# Substitutions in an antibody Fv against an ABM domain-containing protein

The target is an ABM domain-containing protein from Hymenochaetales.

Target sequence (residues cited without a prefix): MASTPDAFSNKVILVAQVSAKPGKGDDLQRYLTAIHKFSNSDGEPGCLTFRTSRSGDKFVVFEEYADKAAVAKHFEGEQFKAFVAAAPEIAEGGPTLAYYEEFTSA

Starting Fv (heavy chain H: and light chain L:, each numbered sequentially): VH: EVQLVQSGAEVKKPGESLRISCKGSGYTFTYDLTEWVRQMPGKGLEWMGDIFLDISLTNYSPSFQGHVTISADKSISTAYLQWSSLKASDTAMYYCARSENMFIPAFSYWGQGTLVTVSS VL: DIVMTQTPLSLPVTPGEPASISCKSSQSYLDEDGDPNFLTWYLQKPGQSPQLLIYWISKRASGVPDRFSGSGSGTDFTLKISRVEAEDVGVYYCQNHSFHPVTFGQGTKLEIK

In silico complex, binder last:
């Protein structure tokens, strides 16, 4: 019954938004697709949800991680780094990142 | 304009505690990772660690793990670097830094530095 | 940890002449697929905070003159200044930003002789 520091750790919800430069939407989608494939694989067990969506040149990704450390590990992934490397040529500015705690019905 | 403003210079004795600060302003909070860098007198730059302010997630250089504490107060956009017991070897200039955004993985903005002098 | 080794440590240069600084990493940043390399260069002018010069091996930061260029691959990276000016005096650092922990080279002090 006694709680520990780990017992106070919560899953992390991340909502990421990014816009493609004009004419670069399909390129940006290709990079997000590569991340989607890896993050939903056994290679990233700390990523519990990775849902990509697109409207024109605008992209929203809904992400769920087991804990804060899993978020950090996601940002160190090879497919994510490849996207970061391509971003100056294909993305309009930087991404928007917003963090949430999940709540549930009891 | 993006600015990182650090707390003022400190003169301390060995064994005393200290917390220095780095306050950010002038940007939209979409990537809130603050880095700490030490520069000992006449020496080069050493990465100490960083903190994601939004979720208070810290990473430490192995050389500094257990020697300092990095913390933050997100409500005032401020990161902290803290010692519980200073040593003379902690005498150095301390910088904070941030990237422009997640897609530019480099320290684009630097604070003015905080000089910490520890002497008997 | 990736060790970044800079040469030379001291670089006296006549104004108007070129300069070249080497940075070698203890490990390659590239895997078999040629992953991007986040090698970065900074300049710290006397009495100032460091400033970003080059990120991503070769991308100049905003406001950096085109006489500065970066290149390299694998473990070997180079910063070049095509014509050194008096304002270029300071200490140049390379940085590994590809892997944690982030590490810096030991610095190269550029001086006008």
């Amino acid at each position: 019954m006694a709680s520990t520091p780990d017992a106070f750790s919560n899953k992390v919800i991340l909502v990421a938004q990014v816009s493609a430069k004009p004419g670069k939407g399909d390129d940006l989608q290709r990079y997000l697709t590569a991340i989607h494939k890896f993050s939903n694989s056994d290679g990233e067990p700390g990523c519990l949800t990775f849902r990509t969506s697109r409207s024109g040149d605008k992209f929203v990704v809904f992400e769920e991680y087991a804990d804060k450390a899993a978020v950090a590990k996601h940002f160190e992934g090879e497919q994510f780094k490849a996207f970061v490397a391509a971003a100056p040529e294909i993305a309009e500015g930087g991404p928007t990142l917003a963090y949430y705690e999940e709540f549930t019905s009891a | 304009e993006v600015q990182l403003v650090q707390s003022g210079a400190e003169v301390k004795k060995p064994g005393e505690s200290l917390r220095i600060s780095c306050k950010g302003s002038g940007y939209t909070f979409t990537y809130d990772l603050t880095e700490w860098v030490r520069q000992m007198p006449g020496k080069g730059l050493e990465w100490m660690g960083d903190i994601f302010l939004d979720i208070s997630l810290t990473n430490y250089s192995p050389s500094f793990q257990g020697h300092v504490t990095i913390s933050a107060d997100k409500s005032i956009s401020t990161a902290y670097l803290q010692w519980s017991s200073l040593k003379a070897s902690d005498t150095a200039m301390y910088y904070c830094a941030r990237s422009e955004n997640m897609f530019i993985p480099a320290f684009s903005y630097w604070g003015q530095g905080t000089l910490v002098t520890v002497s008997s | 940890d990736i060790v970044m080794t800079q040469t030379p440590l001291s670089l006296p240069v006549t104004p108007g002449e070129p300069a070249s600084i080497s940075c070698k990493s203890s490990q390659s940043y590239l895997d078999e697929d040629g992953d991007p390399n986040f090698l970065t260069w900074y300049l710290q002018k006397p009495g100032q905070s460091p400033q970003l010069l080059i990120y991503w091996i070769s991308k100049r930061a905003s406001g950096v003159p085109d006489r500065f260029s970066g290149s390299g691959s694998g473990t070997d990276f180079t910063l070049k200044i095509s014509r050194v000016e008096a304002e270029d005096v300071g200490v140049y650092y390379c940085q590994n930003h590809s892997f944690h922990p982030v590490t810096f080279g030991q610095g190269t002090k550029l001086e006008i002789k």

All structures and outcomes described here are computed predictions rather than laboratory measurements.

## The CDR-H3 tip and surrounding loops

The first candidate carries H:F52→R + H:F103→L. H:F52 rests against F75, while H:F103 fills a pocket lined by V18, F83, V84, A87, A91, G94 and P95. Predicted affinity decreases sharply. No reliable pose emerges, possibly because leucine underfills the pocket or arginine brings charge to a nonpolar contact.

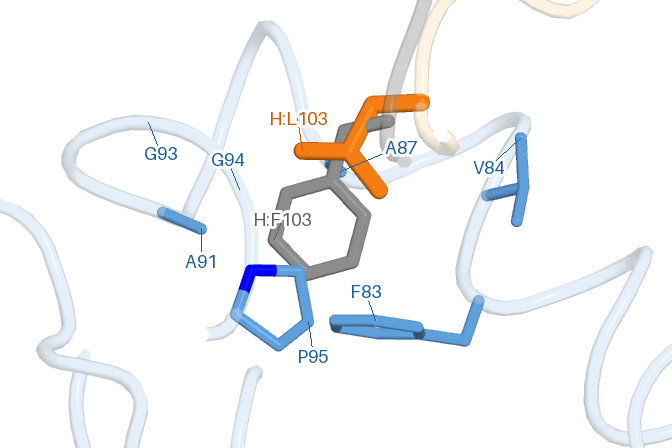
H:F103→L beside F83, V84, A87 and P95, with the old side chain gray, the new one orange and target residues blue. These views use one predicted model apiece and draw its polar contacts as dashes; a bond that most other predictions lack is treated as absent in the text.

H:F103→Y + L:F38→M alters the same pocket residue and a CDR-L1 ring touching K81 and V84. This candidate is expected to be a much weaker binder. Its placement is uncertain, and the largely nonpolar pocket may accommodate a hydroxyl poorly.

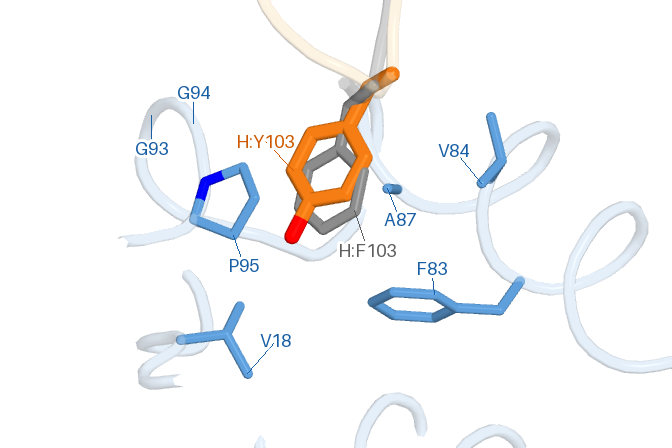
H:F103→Y with V18, F83, V84 and A87.

In H:M102→F + L:S98→D, the original methionine lies among F75, F80, P95 and L97, and the serine makes a backbone hydrogen bond to K81. The pair underperforms in silico. H:F102 keeps the same partners, but L:D98 only grazes K81, and the H:P105–V84 and L:P36–A82 contacts disappear. Either the rigid ring or the lost bond could be responsible.

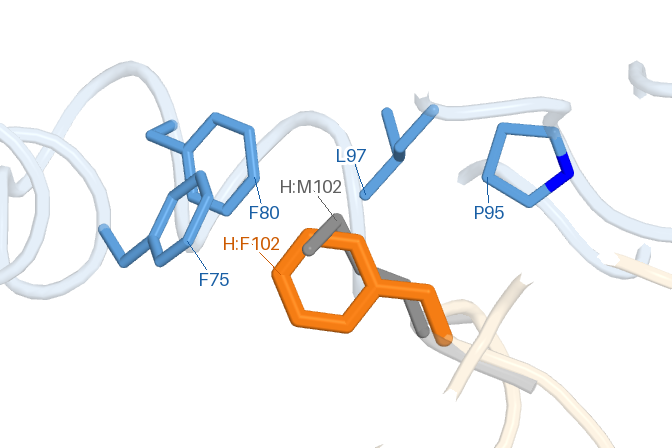
H:M102→F among F75, F80, P95 and L97.

H:D54→A + L:H100→S replaces a CDR-H2 aspartate lying against Y99 and a CDR-L3 histidine hydrogen-bonded to E76. The change is expected to enhance affinity, and this candidate becomes the parent. H:A54 still meets Y99, L:S100 has no lasting partner, and L:P36 leaves A82. Removing a charge beside the aromatic ring may help, although neither substitution is tested alone.

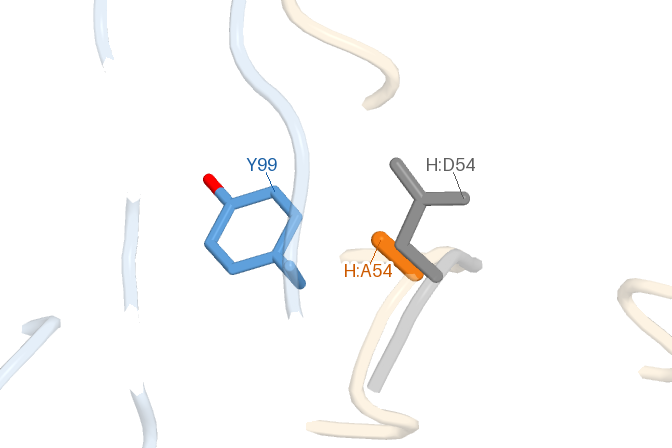
H:D54→A next to Y99.

H:M102→F + L:P36→A pairs the same methionine replacement with removal of a proline touching K81 and A85. Predicted affinity decreases relative to the new parent. H:F102 retains its neighbors, L:A36 merely brushes A85, and the H:P105–V84 and L:F38–K81 contacts are lost. Both H:F102 candidates release V84 from H:P105, suggesting that the ring shifts CDR-H3.

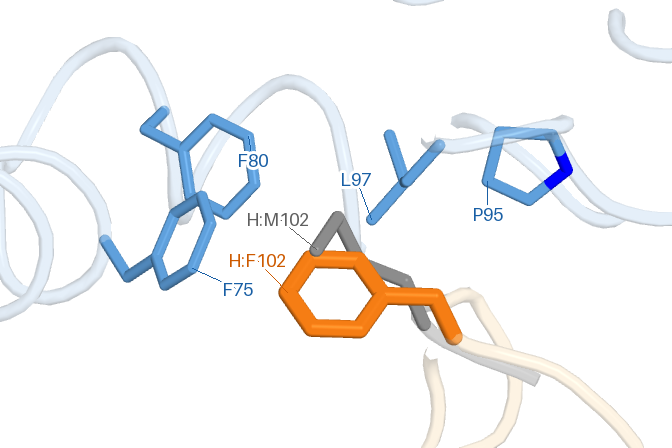
H:M102→F with F75, F80, P95 and L97.

H:N101→Y + H:M102→S changes the asparagine resting on G94 and the methionine in the F75/F80 patch. The combination is predicted to diminish binding greatly. The complex is poorly defined; serine probably leaves the hydrophobic patch uncovered, and tyrosine may crowd the target loop.

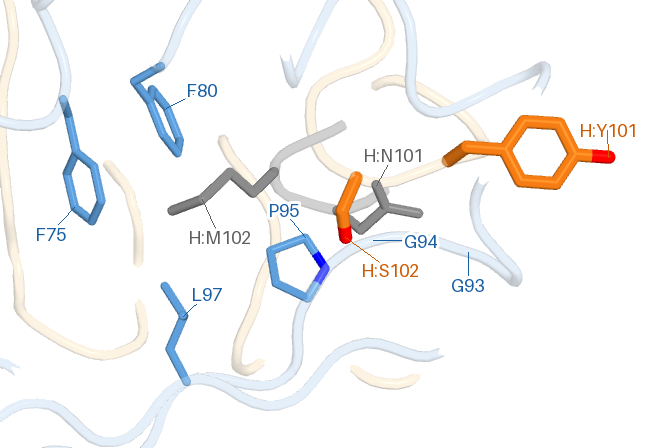
H:N101→Y + H:M102→S near F75, F80, G94 and P95.

H:I55→L + H:F103→L revisits the pocket and replaces an isoleucine that contacts K68, V71 and Y99, with a backbone hydrogen bond to K68. It underperforms badly in silico. The model again finds no dependable arrangement, and H:L103, shared with the first candidate, is the likelier cause.

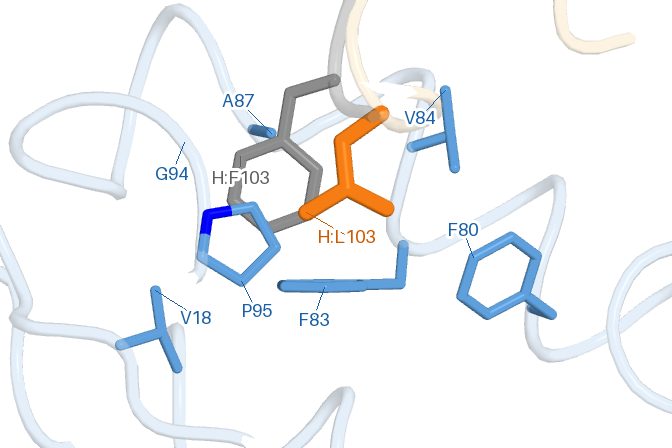
H:F103→L with V18, F83, V84 and P95.

H:N101→L + L:D33→G removes the amide beside G94 and an aspartate at the fringe of E78. A large drop in affinity is predicted. With no trustworthy pose, the cause is unclear, though leucine cannot supply hydrogen bonds that asparagine might use to shape CDR-H3.

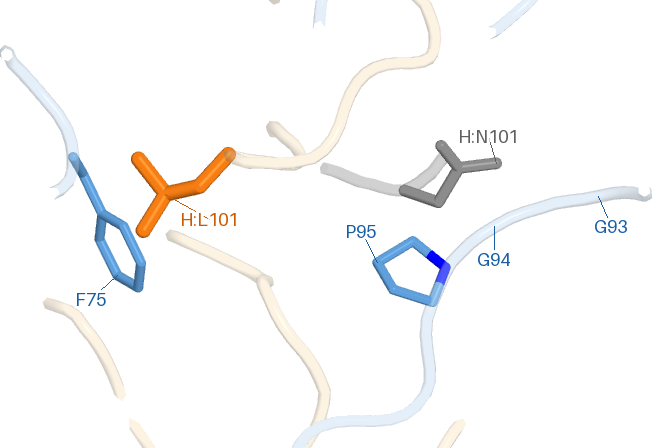
H:N101→L overlaid on the parent's pose, near G93, G94 and P95.

## CDR-L3 and the heavy-chain rim

H:S108→A + L:F99→D changes two residues that lack a persistent target partner. This candidate outperforms the parent in silico and takes its place. L:D99 forms a salt bridge with K81, while H:A108 stays out of contact. The H:P105–V84 and L:P36–K81 contacts lapse, as does the proximity of like-charged L:D35 and E78. The charge pairing and reduced repulsion may contribute, but so may the alanine.

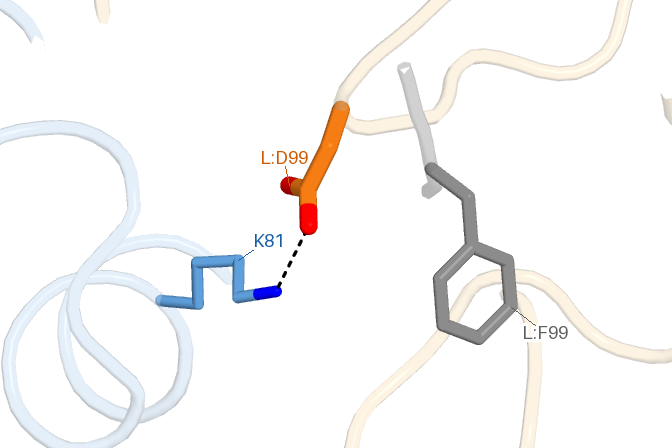
L:F99→D beside K81.

H:S56→I + H:N101→T targets a serine just within reach of K68 and the asparagine on G94. The result is expected to be a far weaker binder. H:I56 gains a backbone hydrogen bond to K68, H:T101 still meets G94, and H:F52–Y99 and L:W56–A85 contacts appear. These contacts do not explain the decline.

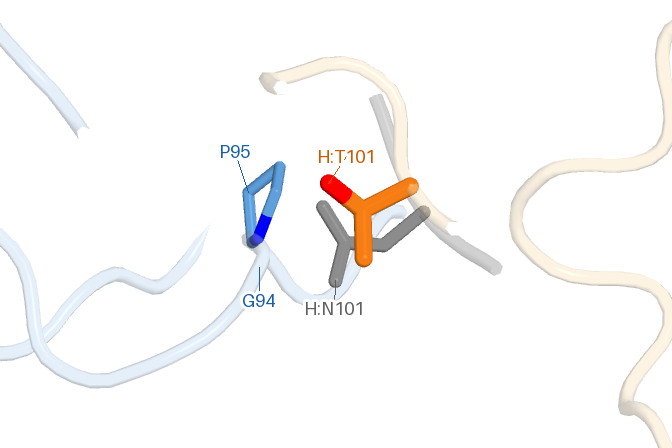
H:N101→T next to G94 and P95.

H:T30→Y + H:A54→I enlarges residues facing the target's strands at T96 and Y99, respectively. The pair is expected to reduce affinity. H:Y30 additionally reaches P95 and H:I54 reaches A98, so broader contact is not enough; the bulk may fit this edge poorly.

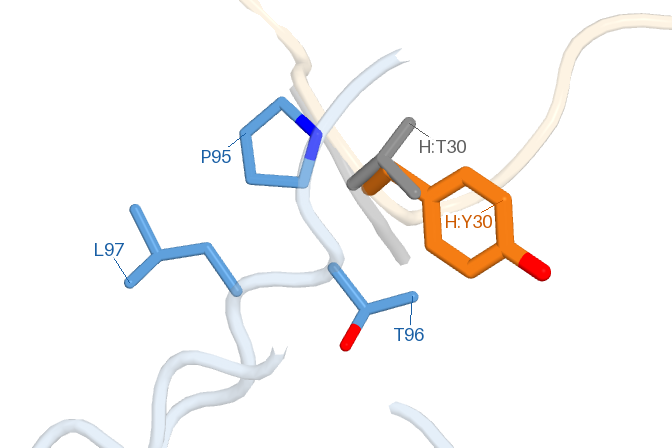
H:T30→Y alongside P95, T96 and L97.

## The hydrophobic pocket and adjoining helices

H:M102→W + H:F103→W replaces the occupants of the F75/F80 patch and the pocket. Predicted affinity decreases steeply. H:W102 keeps the methionine's partners, while H:W103 loses A91 and hydrogen-bonds to the G93 backbone. Two indoles may be too large to seat comfortably.

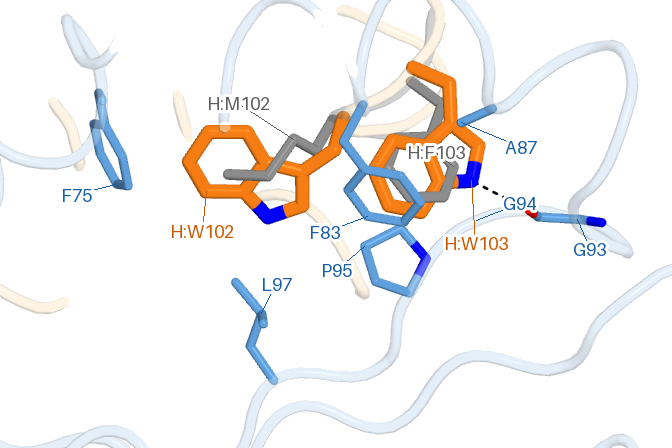
H:M102→W + H:F103→W among F75, F83, G93 and P95.

H:N101→D + H:F103→L alters the G94 contact together with the pocket ring. It is predicted to diminish binding severely. No convincing pose is found, as in the other H:L103 candidates, so the aspartate's own effect cannot be separated.

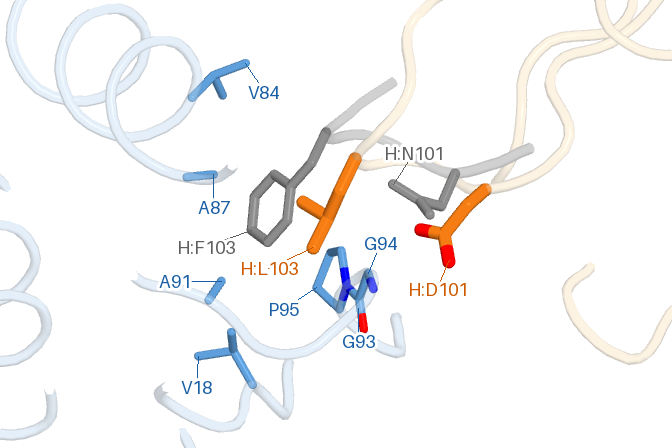
H:N101→D + H:F103→L overlaid on the parent's pose, near V18, V84, G94 and P95.

In H:L57→W + L:D99→E, the leucine lies along helical K68 and A72, and the aspartate pairs with K81. This candidate is expected to be a weaker binder. H:W57 adds A69 and L:W56 gains A85, but L:E99 holds no salt bridge despite its charge. The tryptophan's bulk or the longer acid's geometry could account for the result.

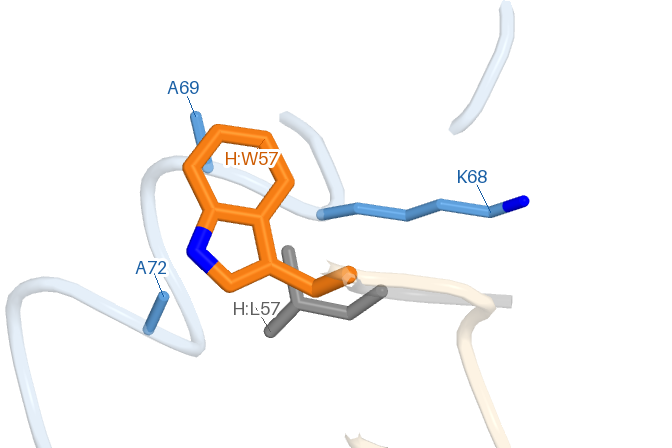
H:L57→W against K68, A69 and A72.

H:F103→D + L:W56→F replaces the pocket ring and a CDR-L2 tryptophan resting on P88. The substitutions are expected to reduce affinity drastically. The binding mode is unresolved, consistent with the cost of burying a carboxylate among hydrophobic residues.

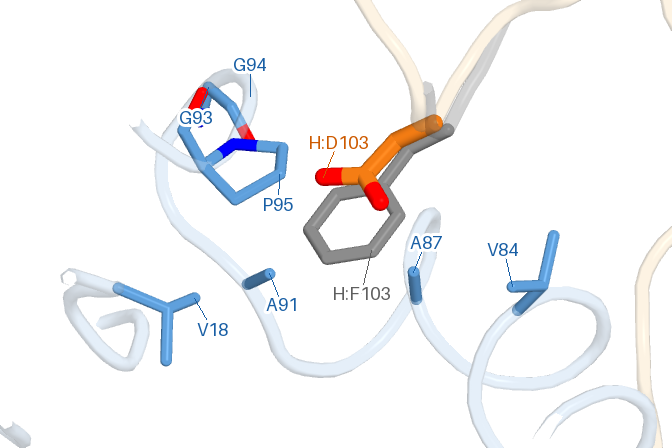
H:F103→D overlaid on the parent's pose, near V18, V84, A87 and P95.

## Contacts around K68, F75, K81 and G94

H:F29→G + H:S56→G strips the side chains from a phenylalanine with no regular target contact and the serine skirting K68. Predicted affinity is essentially unchanged, and the parent is retained. H:G56 remains marginal to K68, while hydrogen bonds appear between H:T30 and the L97 backbone, and between the L:S98 backbone and K81. Neither removed side chain seems central to the interface.

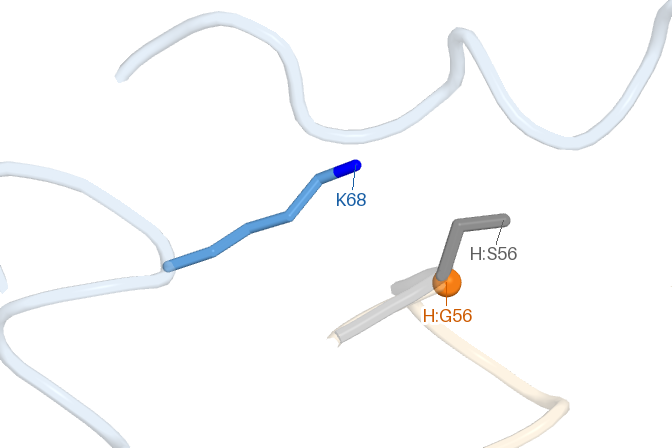
H:S56→G near K68.

H:F52→Y + L:D99→K adds a hydroxyl to the ring on F75 and reverses the charge paired with K81. The candidate performs comparably in silico, so the parent stays. H:Y52 preserves the F75 contact, and L:K99 scarcely reaches K81. The salt bridge therefore appears dispensable, unless the tyrosine offsets its loss.

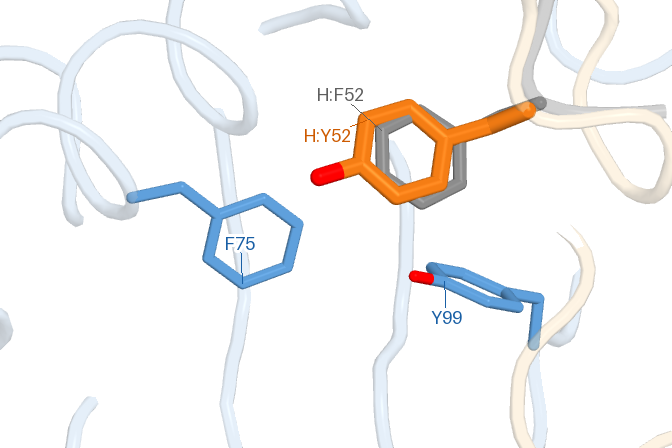
H:F52→Y with F75 and Y99.

H:N101→Q + L:D31→L lengthens the amide on G94 and replaces an aspartate that now lacks a consistent partner. Predicted affinity decreases dramatically. The Fv cannot be placed with confidence. Every candidate altering H:N101 fares very poorly, which suggests a need for asparagine's particular shape, although each also carries another substitution.

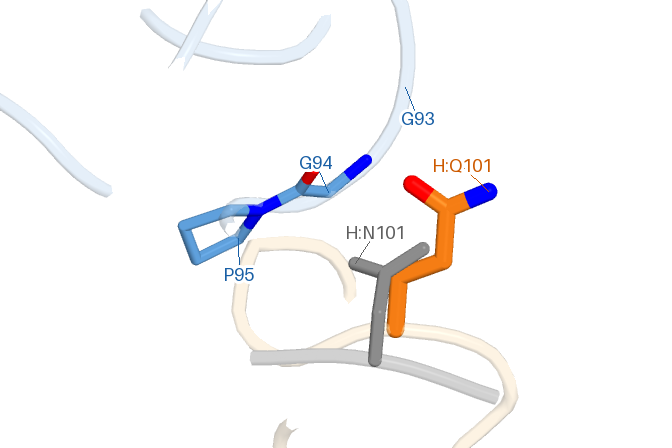
H:N101→Q beside G93, G94 and P95.

## Final design and preferences of the target

The best design carries H:D54→A + H:S108→A + L:F99→D + L:H100→S. It outperforms the starting Fv in silico, and its interface is modelled with moderate confidence.

Final sequence: VH: EVQLVQSGAEVKKPGESLRISCKGSGYTFTYDLTEWVRQMPGKGLEWMGDIFLAISLTNYSPSFQGHVTISADKSISTAYLQWSSLKASDTAMYYCARSENMFIPAFAYWGQGTLVTVSS VL: DIVMTQTPLSLPVTPGEPASISCKSSQSYLDEDGDPNFLTWYLQKPGQSPQLLIYWISKRASGVPDRFSGSGSGTDFTLKISRVEAEDVGVYYCQNHSDSPVTFGQGTKLEIK

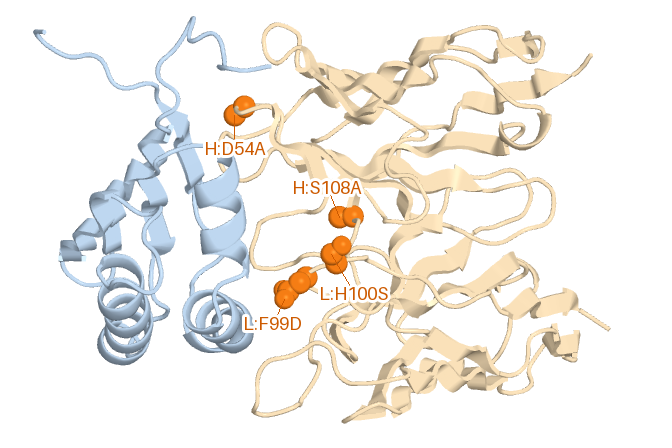
The whole final complex, with the target pale blue, the binder pale orange and side chains differing from the start as orange spheres.

The predictions favor an intact CDR-H3 tip: phenylalanine at H:103 in the pocket around V18, F83 and V84, flexible methionine at H:102 against F75 and F80, and asparagine at H:101 beside G94. Because substitutions come in pairs, these preferences rest on recurring patterns.

Around that core, they favor phenylalanine or tyrosine at H:52 on F75 and a small neutral residue at H:54 by Y99. The best design also keeps aliphatic H:I55 and H:L57 along K68, and aromatic L:F38 and L:W56 against V84 and P88. Aspartate at L:99 suits K81, though that pairing appears optional, and H:29 and H:56 tolerate glycine.

The changes to avoid, on these predictions, are resizing the CDR-H3 tip residues, placing polar or charged groups in the hydrophobic pocket, and adding bulk at the rim merely to touch more of the target.